Q: What surface of the target does the binder cover?

A: A mostly helical patch on a MarR family winged helix-turn-helix transcriptional regulator from Thermodesulfobacteriota, where hydrophobic side chains lie among charged ones. The binder is a nanobody. All structures and binding effects here are computed, and none has been tested experimentally.

Q: These are the sequences, each numbered sequentially rather than by an antibody scheme.

Target: MLNNTLAARLKASGIDMTSEQWGAIIILLNEGAMSQGHLGERLHLEKSSVSRLTNGLEKRGWIERTKDSKDSRQRLVEPTPKALETAEQCAIIARSIHEEAQLGMNESEMIASRSLLTKIIKNLEGASK

Starting binder: QVQLQESGGGLVQAGGSLRLSCAASGRTSRIHVMGWFRQAPGKEREFVAAILAFTKYTYDADSVKGRFAISRDNAKNTVYLQMNSLKPEDTAVYYCAATRLVGLPESEEEFDYWGQGTQVTVSS

A model of the two together, with the target as the first chain:
Amino acid sequence: MLNNTLAARLKASGIDMTSEQWGAIIILLNEGAMSQGHLGERLHLEKSSVSRLTNGLEKRGWIERTKDSKDSRQRLVEPTPKALETAEQCAIIARSIHEEAQLGMNESEMIASRSLLTKIIKNLEGASK
Amino acid sequence: QVQLQESGGGLVQAGGSLRLSCAASGRTSRIHVMGWFRQAPGKEREFVAAILAFTKYTYDADSVKGRFAISRDNAKNTVYLQMNSLKPEDTAVYYCAATRLVGLPESEEEFDYWGQGTQVTVSS
Repeated sequence: MLNNTLAARLKASGIDMTSEQWGAIIILLNEGAMSQGHLGERLHLEKSSVSRLTNGLEKRGWIERTKDSKDSRQRLVEPTPKALETAEQCAIIARSIHEEAQLGMNESEMIASRSLLTKIIKNLEGASK
Repeated sequence: QVQLQESGGGLVQAGGSLRLSCAASGRTSRIHVMGWFRQAPGKEREFVAAILAFTKYTYDADSVKGRFAISRDNAKNTVYLQMNSLKPEDTAVYYCAATRLVGLPESEEEFDYWGQGTQVTVSS
């Protein structure tokens, strides 16, 4: 329910991003450039699945591919400035959904819900670590 | 690799205003969130306000909502905390904090870099 509400709100704001794409972007923003294989391990994806994911992200301008300076056979994926802007917008929208859900709550309920939301956001940002 | 320097603290009467500044230096390119915490004597450090690097979206603690405003000058790598309608309960050491974490962090553990703090004292 919460993830479906978030996805609908993101799409209405012009952000058409799957939860899998979101997970990849957050990992790259938090950890920096890495190989496609390493990203696949972080996301628990088969090689063909991570390849489709990164191709889609590149086509939309959310990642770029670069050669590893230490191993020229290795391609690195890294987030673009567009990815950072998108991630900030997603976080803001998620907070607005949480604030709407708090309407009519007493102080104790609001404290509990903020703690839960923080935990949810952390889990989504670090789920593949 | 990131240094944070606060300034602008001091003594002010209740109802008054102060503006705090925090200048960031070093490897600031991956700092995604900057903000302020405060610690009153005998109390734990608590979140005050934060601002995102790209969108400049701001969020703050309920205890300061409507009275404090955070802003950012990206050209100077500096964040500001405008504190209005100050109360004696706002007396604390104010710390600038920064993190590479993307999101809306509010807990002390989520912030990687800290300033040395600046004292704000509000007299009744």

Where do the binder's loops sit?

A: In CDR1, His32 rests on target Leu84. CDR2 runs along the target helix from Leu84 to Arg95, hydrogen bonding to Glu88. CDR3 reaches target Leu29, Ala87, Ala91 and Arg95.

Q: The first trial edits the binder's leucine 101 to isoleucine, in CDR3, where it grazes target Asn30. In which direction does that push predicted binding?

A: Nowhere; it stays about level. Isoleucine also just brushes Asn30, so reshaping this peripheral side chain probably matters little. The starting design remains the running best.

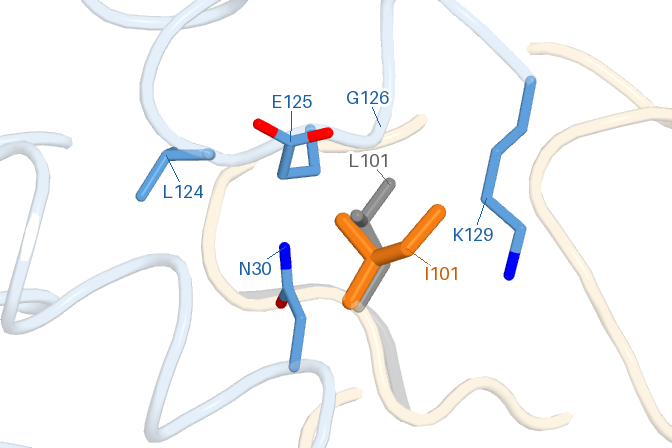
Leucine 101 to isoleucine near target Asn30, with the old side chain gray, the new one orange and target residues blue. The close-ups each come from a single predicted structure, whose polar contacts are dashed; the text counts only contacts that most of the models share.

Q: Next is leucine 104 to phenylalanine, in CDR3. The leucine lies against target Ala91 and Arg95. Does this variant enhance binding?

A: Yes, it is predicted to, and it becomes the running best. The ring keeps those contacts and adds target Ile92. Broader hydrophobic coverage apparently outweighs what is lost: binder Leu52 leaves Ile92, Tyr59 loosens from Arg95, and Glu106 gives up its salt bridge to Arg95.

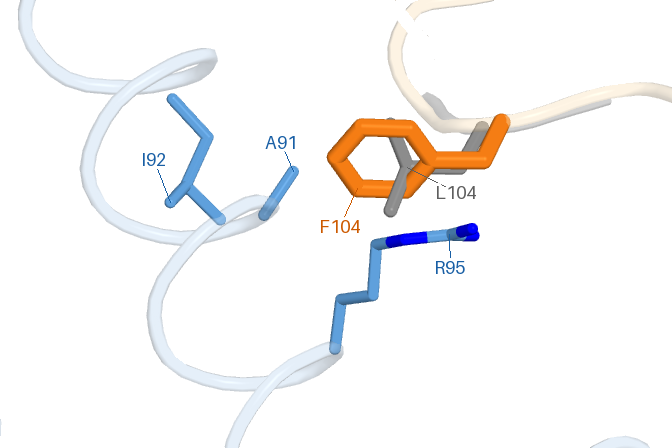
Leucine 104 to phenylalanine, with target Ala91, Ile92 and Arg95.

Q: Now come histidine 32 to tryptophan, alanine 53 to lysine and phenylalanine 54 to alanine. His32 currently touches target Leu29 and Leu84, and Phe54 touches Leu84 and Glu85. Positions 53 and 54 both make backbone hydrogen bonds to target Glu88. Can I order this without worrying about losing binding?

A: Yes, predicted binding improves, and all three edits carry forward. Trp32 covers both leucines and hydrogen bonds to the backbone of target Leu29. Lys53 adds contact with Leu84, Ala54 keeps the phenylalanine's partners, and the backbone bonds persist, although binder Val102 leaves target Ala87. The larger ring at 32 plausibly helps, but this trial cannot divide the credit.

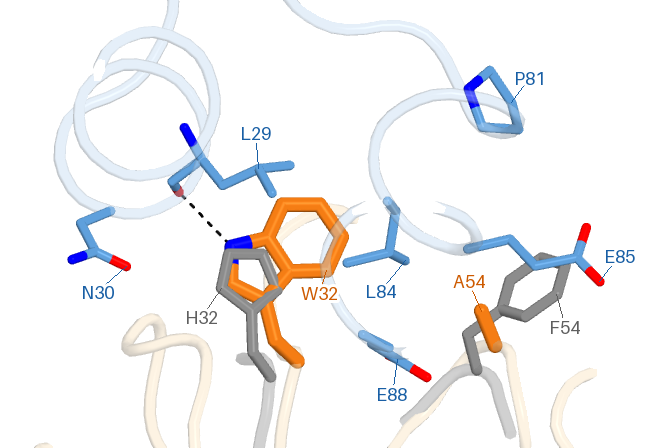
Phenylalanine 54 to alanine and histidine 32 to tryptophan, with target Leu29, Leu84, Glu85 and Glu88.

Q: Take tryptophan 32 to isoleucine, lysine 53 to histidine and leucine 101 to glutamine. Trp32 bridges target Leu29 and Leu84, Lys53 meets Leu84 and Glu88, and Leu101 skims Asn30. Does the binder bind better?

A: No, worse in the model. Ile32 reaches only Leu84, losing both packing and the hydrogen bond at Leu29. His53 keeps the lysine's contacts and Gln101 only grazes target Lys122, so position 32 is the likeliest cause, though not isolated.

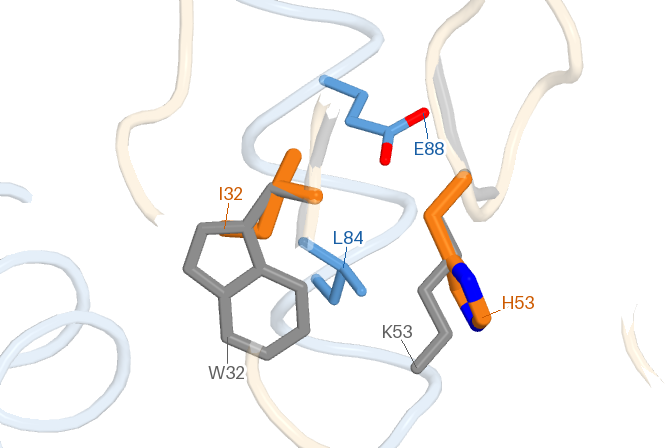
Tryptophan 32 to isoleucine and lysine 53 to histidine, with target Leu84 and Glu88 and the old binder laid onto the new pose.

Q: What about tryptophan 32 to lysine alone, replacing the ring on target Leu29 and Leu84? Which way does binding move?

A: Downward, by prediction. Lysine touches both leucines and keeps the bond to the Leu29 backbone, so the contacts alone don't explain it. A flexible, charged chain may cover leucines less well than a broad ring.

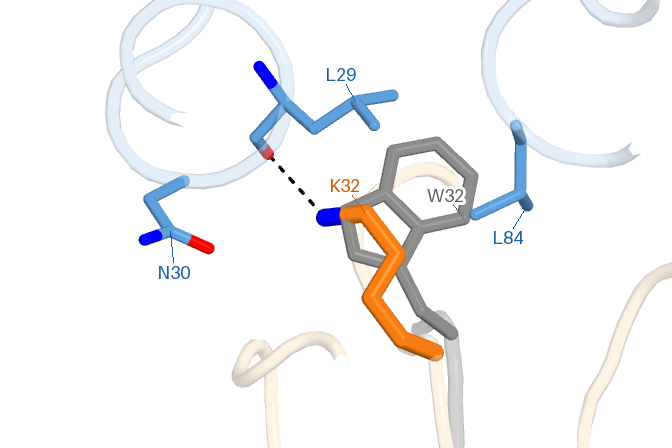
Tryptophan 32 to lysine, with target Leu29, Asn30 and Leu84.

Q: In CDR2, consider leucine 52 to serine, alanine 54 to serine and tyrosine 57 to phenylalanine. Leu52 leans on target Glu88, Ala54 meets Leu84, Glu85 and Glu88, and Tyr57 covers Ile92 and Arg95. Does this enhance binding?

A: No, predicted binding falls sharply. Both serines hydrogen bond to Glu88, but the pose shifts and Phe57 trades Arg95 for Glu88. Binder Trp32 finds new partners while losing its bond to target Leu29, and binder Arg30 and Thr55 lose bonds to the target's Asn30 and Glu88. The new polar contacts seem not to repay the disturbed fit.

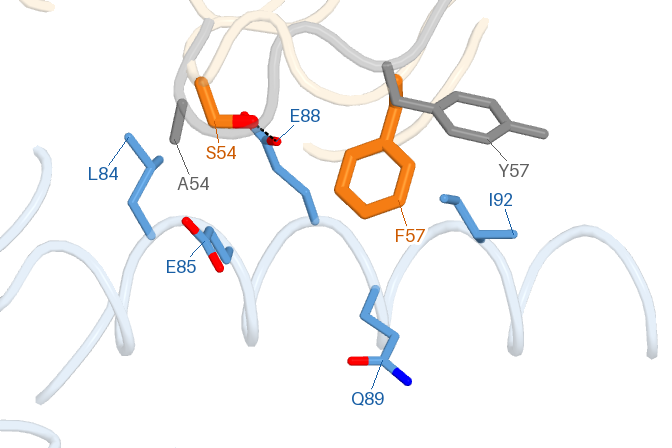
Alanine 54 to serine and tyrosine 57 to phenylalanine, with target Leu84, Glu88 and Ile92 and the old binder laid onto the new pose.

Q: Next are leucine 52 to aspartate, threonine 55 to glutamate and valine 102 to isoleucine. Leu52 touches target Glu88, Thr55 bonds to Glu88 and touches Ile92, and Val102 now sits on Ile26 and Leu29. Is this safe to order?

A: No, binding is expected to drop steeply. The model finds no reliable placement, so new contacts are unknown. Putting two acids beside target Glu88 could cause repulsion, but that is an inference.

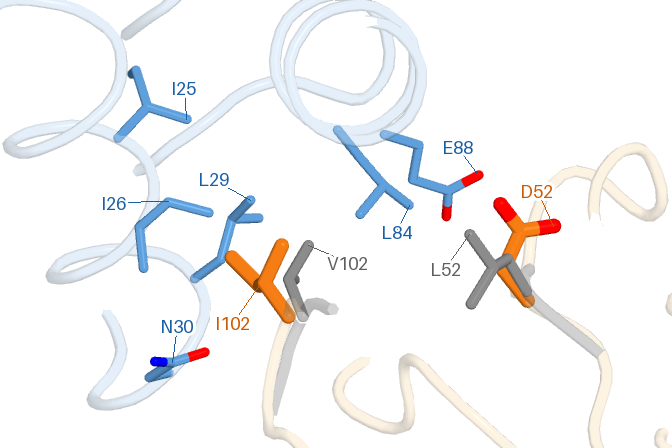
Valine 102 to isoleucine and leucine 52 to aspartate, laid onto the earlier pose, with target Ile26, Leu29 and Glu88.

Q: Does the binder do better with tyrosine 59 to glutamine and arginine 100 to phenylalanine? Tyr59 only brushes target Arg95, and Arg100 brushes Leu29 and Asn30.

A: No, it is predicted to do far worse. Gln59 packs against Arg95 and hydrogen bonds to it, while Phe100 grazes Asn30. However, binder Tyr57 loses Arg95 and Val102 loses target Ile26. Those indirect losses may matter more than the new bond.

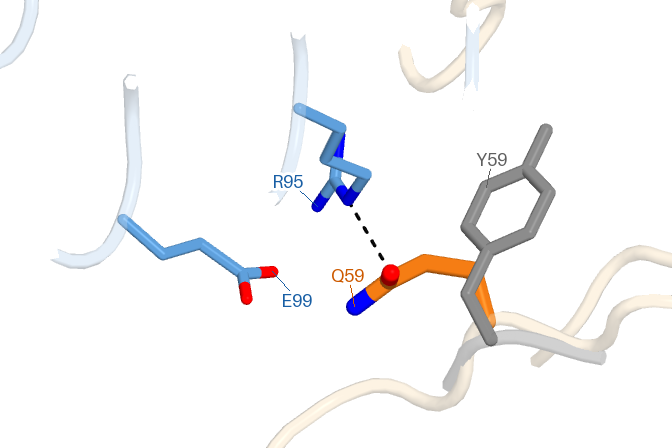
Tyrosine 59 to glutamine, with target Arg95 and Glu99 and the old binder laid onto the new pose.

Q: Now tyrosine 57 to methionine and valine 102 to histidine. The tyrosine spans target Ile92 and Arg95, and the valine meets Ile26 and Leu29. Where does binding go?

A: Far downward in the prediction. Met57 retains only Ile92, and His102 swaps the valine's hydrophobic partners for target Ala87 and Glu88. Either loss of coverage could be responsible.

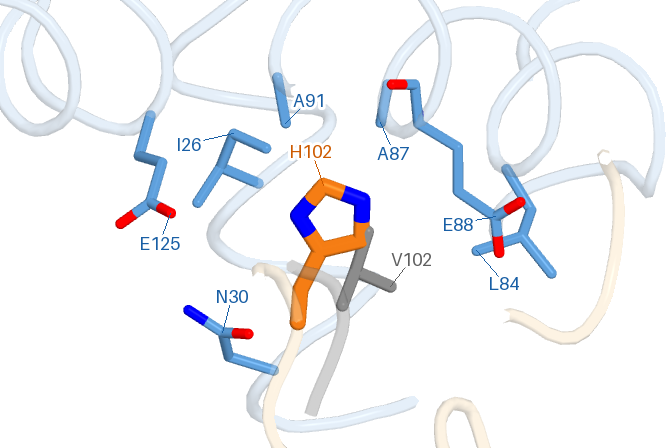
Valine 102 to histidine, with target Ile26, Ala87 and Glu88.

Q: Does tryptophan 32 to methionine enhance binding, given the ring's hold on target Leu29 and Leu84?

A: No, it reduces modelled binding. Methionine touches both leucines but makes no bond to the Leu29 backbone. Binder Arg30 also loses its bond to target Asn30, and Val102 slips off Leu29. Hydrophobicity alone seems insufficient here.

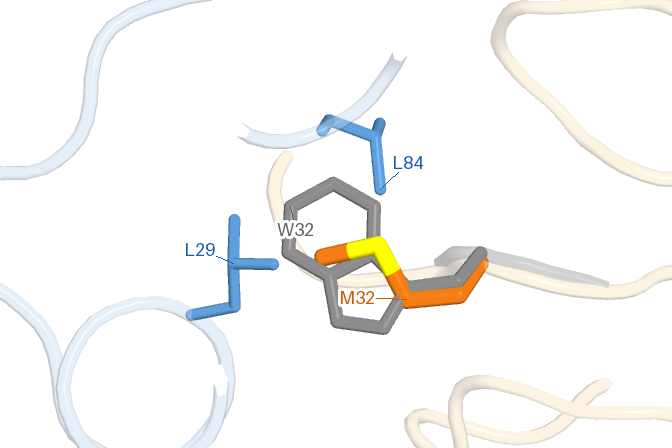
Tryptophan 32 to methionine, with target Leu29 and Leu84 and the old binder laid onto the new pose.

Q: In CDR3, take valine 102 to phenylalanine and serine 107 to glycine. Val102 rests on target Ile26 and Leu29, and Ser107 has no lasting contact. Can I order it without losing binding?

A: Yes, binding should improve according to the model, and both edits join the running best. Phe102 keeps the valine's partners, adds target Leu84, Ala87, Glu88 and Ala91, and bonds through its backbone to Asn30. Binder Arg30 gains a bond to the target's Leu29 backbone. The ring probably fills the space between the helices, though Gly107, still out of contact, might affect loop shape.

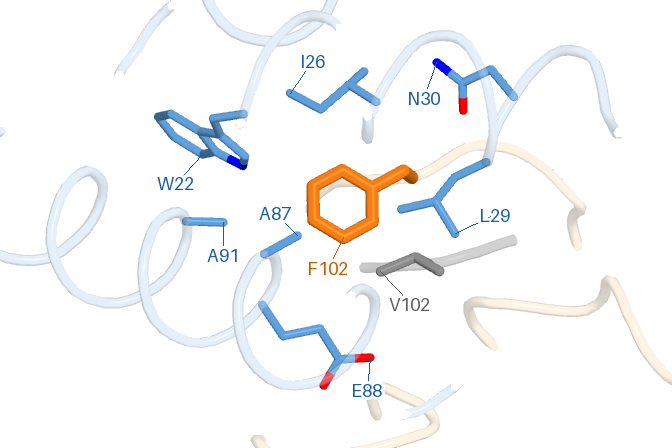
Valine 102 to phenylalanine, with target Ile26, Leu29, Asn30, Ala87, Glu88 and Ala91.

Q: Is binding better with tyrosine 59 to leucine, at the position skimming target Arg95?

A: No, it is predicted to be about the same. Leucine skims Arg95 too, and binder Glu106 regains its salt bridge there without clear benefit. Tyr59 stays.

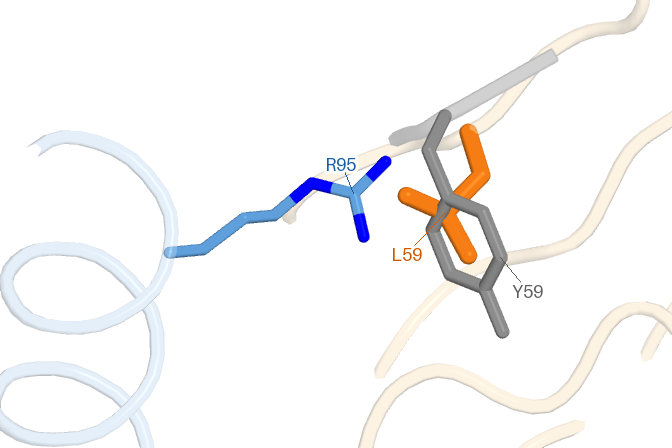
Tyrosine 59 to leucine, with target Arg95.

Q: And which way does tyrosine 59 to histidine push it, from that same light contact?

A: Neither way in the model, so the running best stands. Histidine hardly reaches target Arg95, and the binder's Glu106 salt bridge appears again. Position 59 seems too peripheral for these swaps to count.

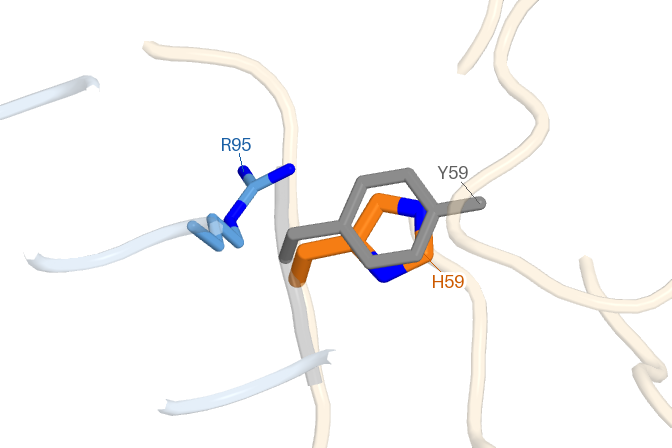
Tyrosine 59 to histidine, with target Arg95.

Q: Consider threonine 55 to isoleucine, tyrosine 59 to phenylalanine and phenylalanine 102 to leucine. Thr55 meets target Glu88 and Ile92, Tyr59 grazes Arg95, and Phe102 spans both helices. Does this variant enhance binding?

A: No, predicted binding is much weaker. Leu102 touches only target Ala87. Ile55 loses the side-chain bond to Glu88 but adds Glu85 and Gln89, while Phe59 still grazes Arg95. Binder Arg30 gains target Glu31 and loses its bond to Leu29. The shrunken footprint at 102 is the leading suspect.

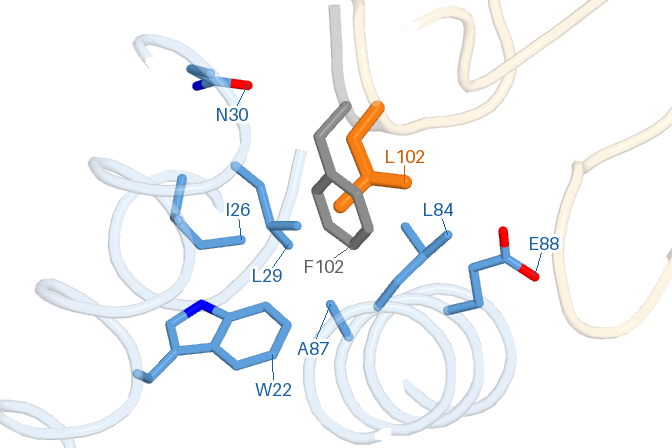
Phenylalanine 102 to leucine, with target Ile26, Leu29, Leu84 and Ala87.

Q: Can I safely order tryptophan 32 to histidine, restoring the original residue where the ring meets target Leu29 and Leu84?

A: No, binding likely drops, the model says. Histidine keeps Leu29 but loses Leu84 and the hydrogen bond, although binder Glu106 pairs with target Arg95. This supports a contribution from tryptophan's size in the earlier gain.

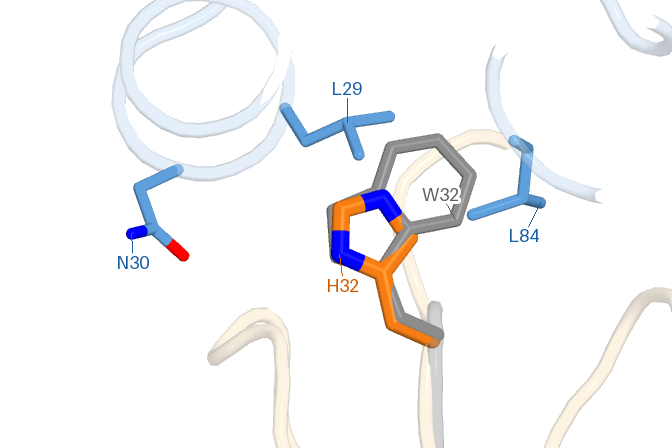
Tryptophan 32 to histidine, with target Leu29, Asn30 and Leu84.

Q: Does threonine 55 to isoleucine alone give better binding? The threonine touches target Ile92 and bonds to Glu88 through both backbone and side chain.

A: No, computed binding is about the same, and Thr55 stays. Isoleucine keeps the backbone bond, and added packing on target Glu85 and Gln89 may offset the missing hydroxyl. That further implicates Leu102 in the earlier combination.

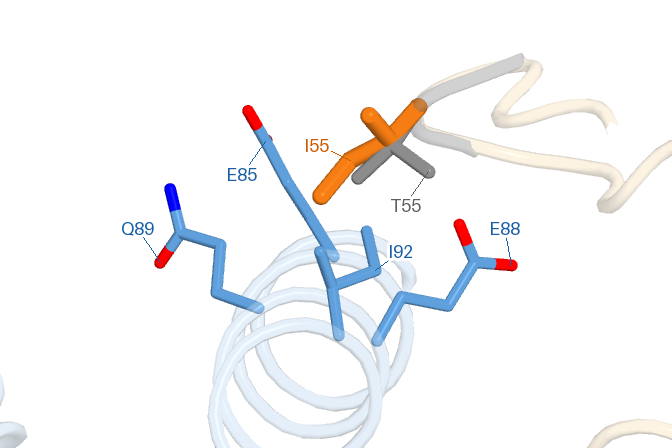
Threonine 55 to isoleucine, with target Glu85, Glu88, Gln89 and Ile92.

Q: Now arginine 30 to serine, tyrosine 57 to tryptophan and phenylalanine 102 to leucine. Binder Arg30 bonds to the backbone of target Leu29 and Asn30, Tyr57 covers Ile92 and Arg95, and Phe102 lies between the helices. In which direction does binding go?

A: Steeply downward by prediction, with no trustworthy pose from which to read contacts. Removing both the arginine's bonds and the ring at 102 could explain it, but Trp57 may contribute too.

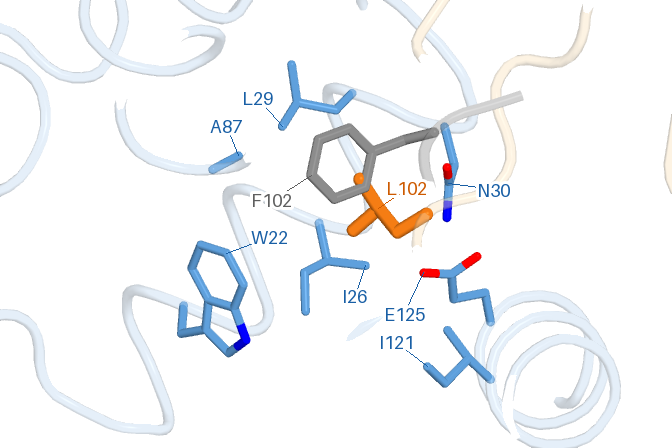
Phenylalanine 102 to leucine, with target Trp22, Ile26, Leu29 and Ala87.

Q: Which design is best overall?

A: The one carrying Trp32, Lys53, Ala54, Phe102, Phe104 and Gly107. It is predicted to bind far better than the start, with a confidently modelled interface.

Final binder: QVQLQESGGGLVQAGGSLRLSCAASGRTSRIWVMGWFRQAPGKEREFVAAILKATKYTYDADSVKGRFAISRDNAKNTVYLQMNSLKPEDTAVYYCAATRLFGFPEGEEEFDYWGQGTQVTVSS

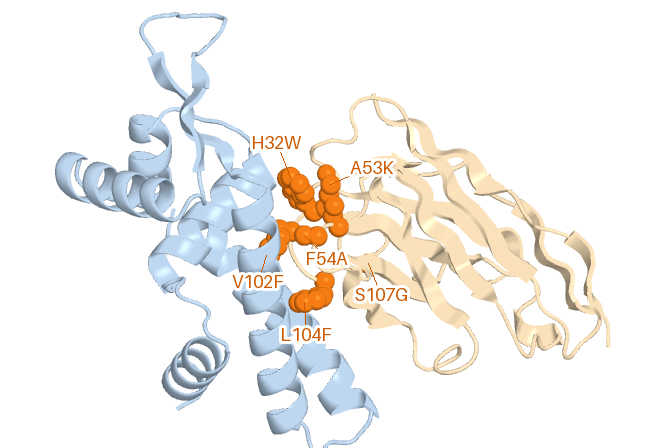
The final complex, with the target pale blue, the binder pale orange and side chains that differ from the start as orange spheres.

Q: What does this target want from a binder?

A: The predictions favor large aromatic side chains on its hydrophobic patches: Trp32 across target Leu29 and Leu84, Phe102 between the Ile26 and Ala87 helices, and Phe104 over Ala91, Ile92 and Arg95. Around them, the best design has binder Arg30 bonding to the target backbone, Tyr57 covering Ile92 and Arg95, and the backbone of positions 53 to 55 holding target Glu88. Position 55 accepts threonine or isoleucine, and 59 and 101 tolerate some substitution.

The predictions argue against smaller or flexible replacements for Trp32. Less certainly, since these edits came in combinations, they disfavor leucine or histidine at 102, replacing Tyr57, and serines or acids near target Glu88. An added hydrogen bond or salt bridge did not by itself signal better predicted binding.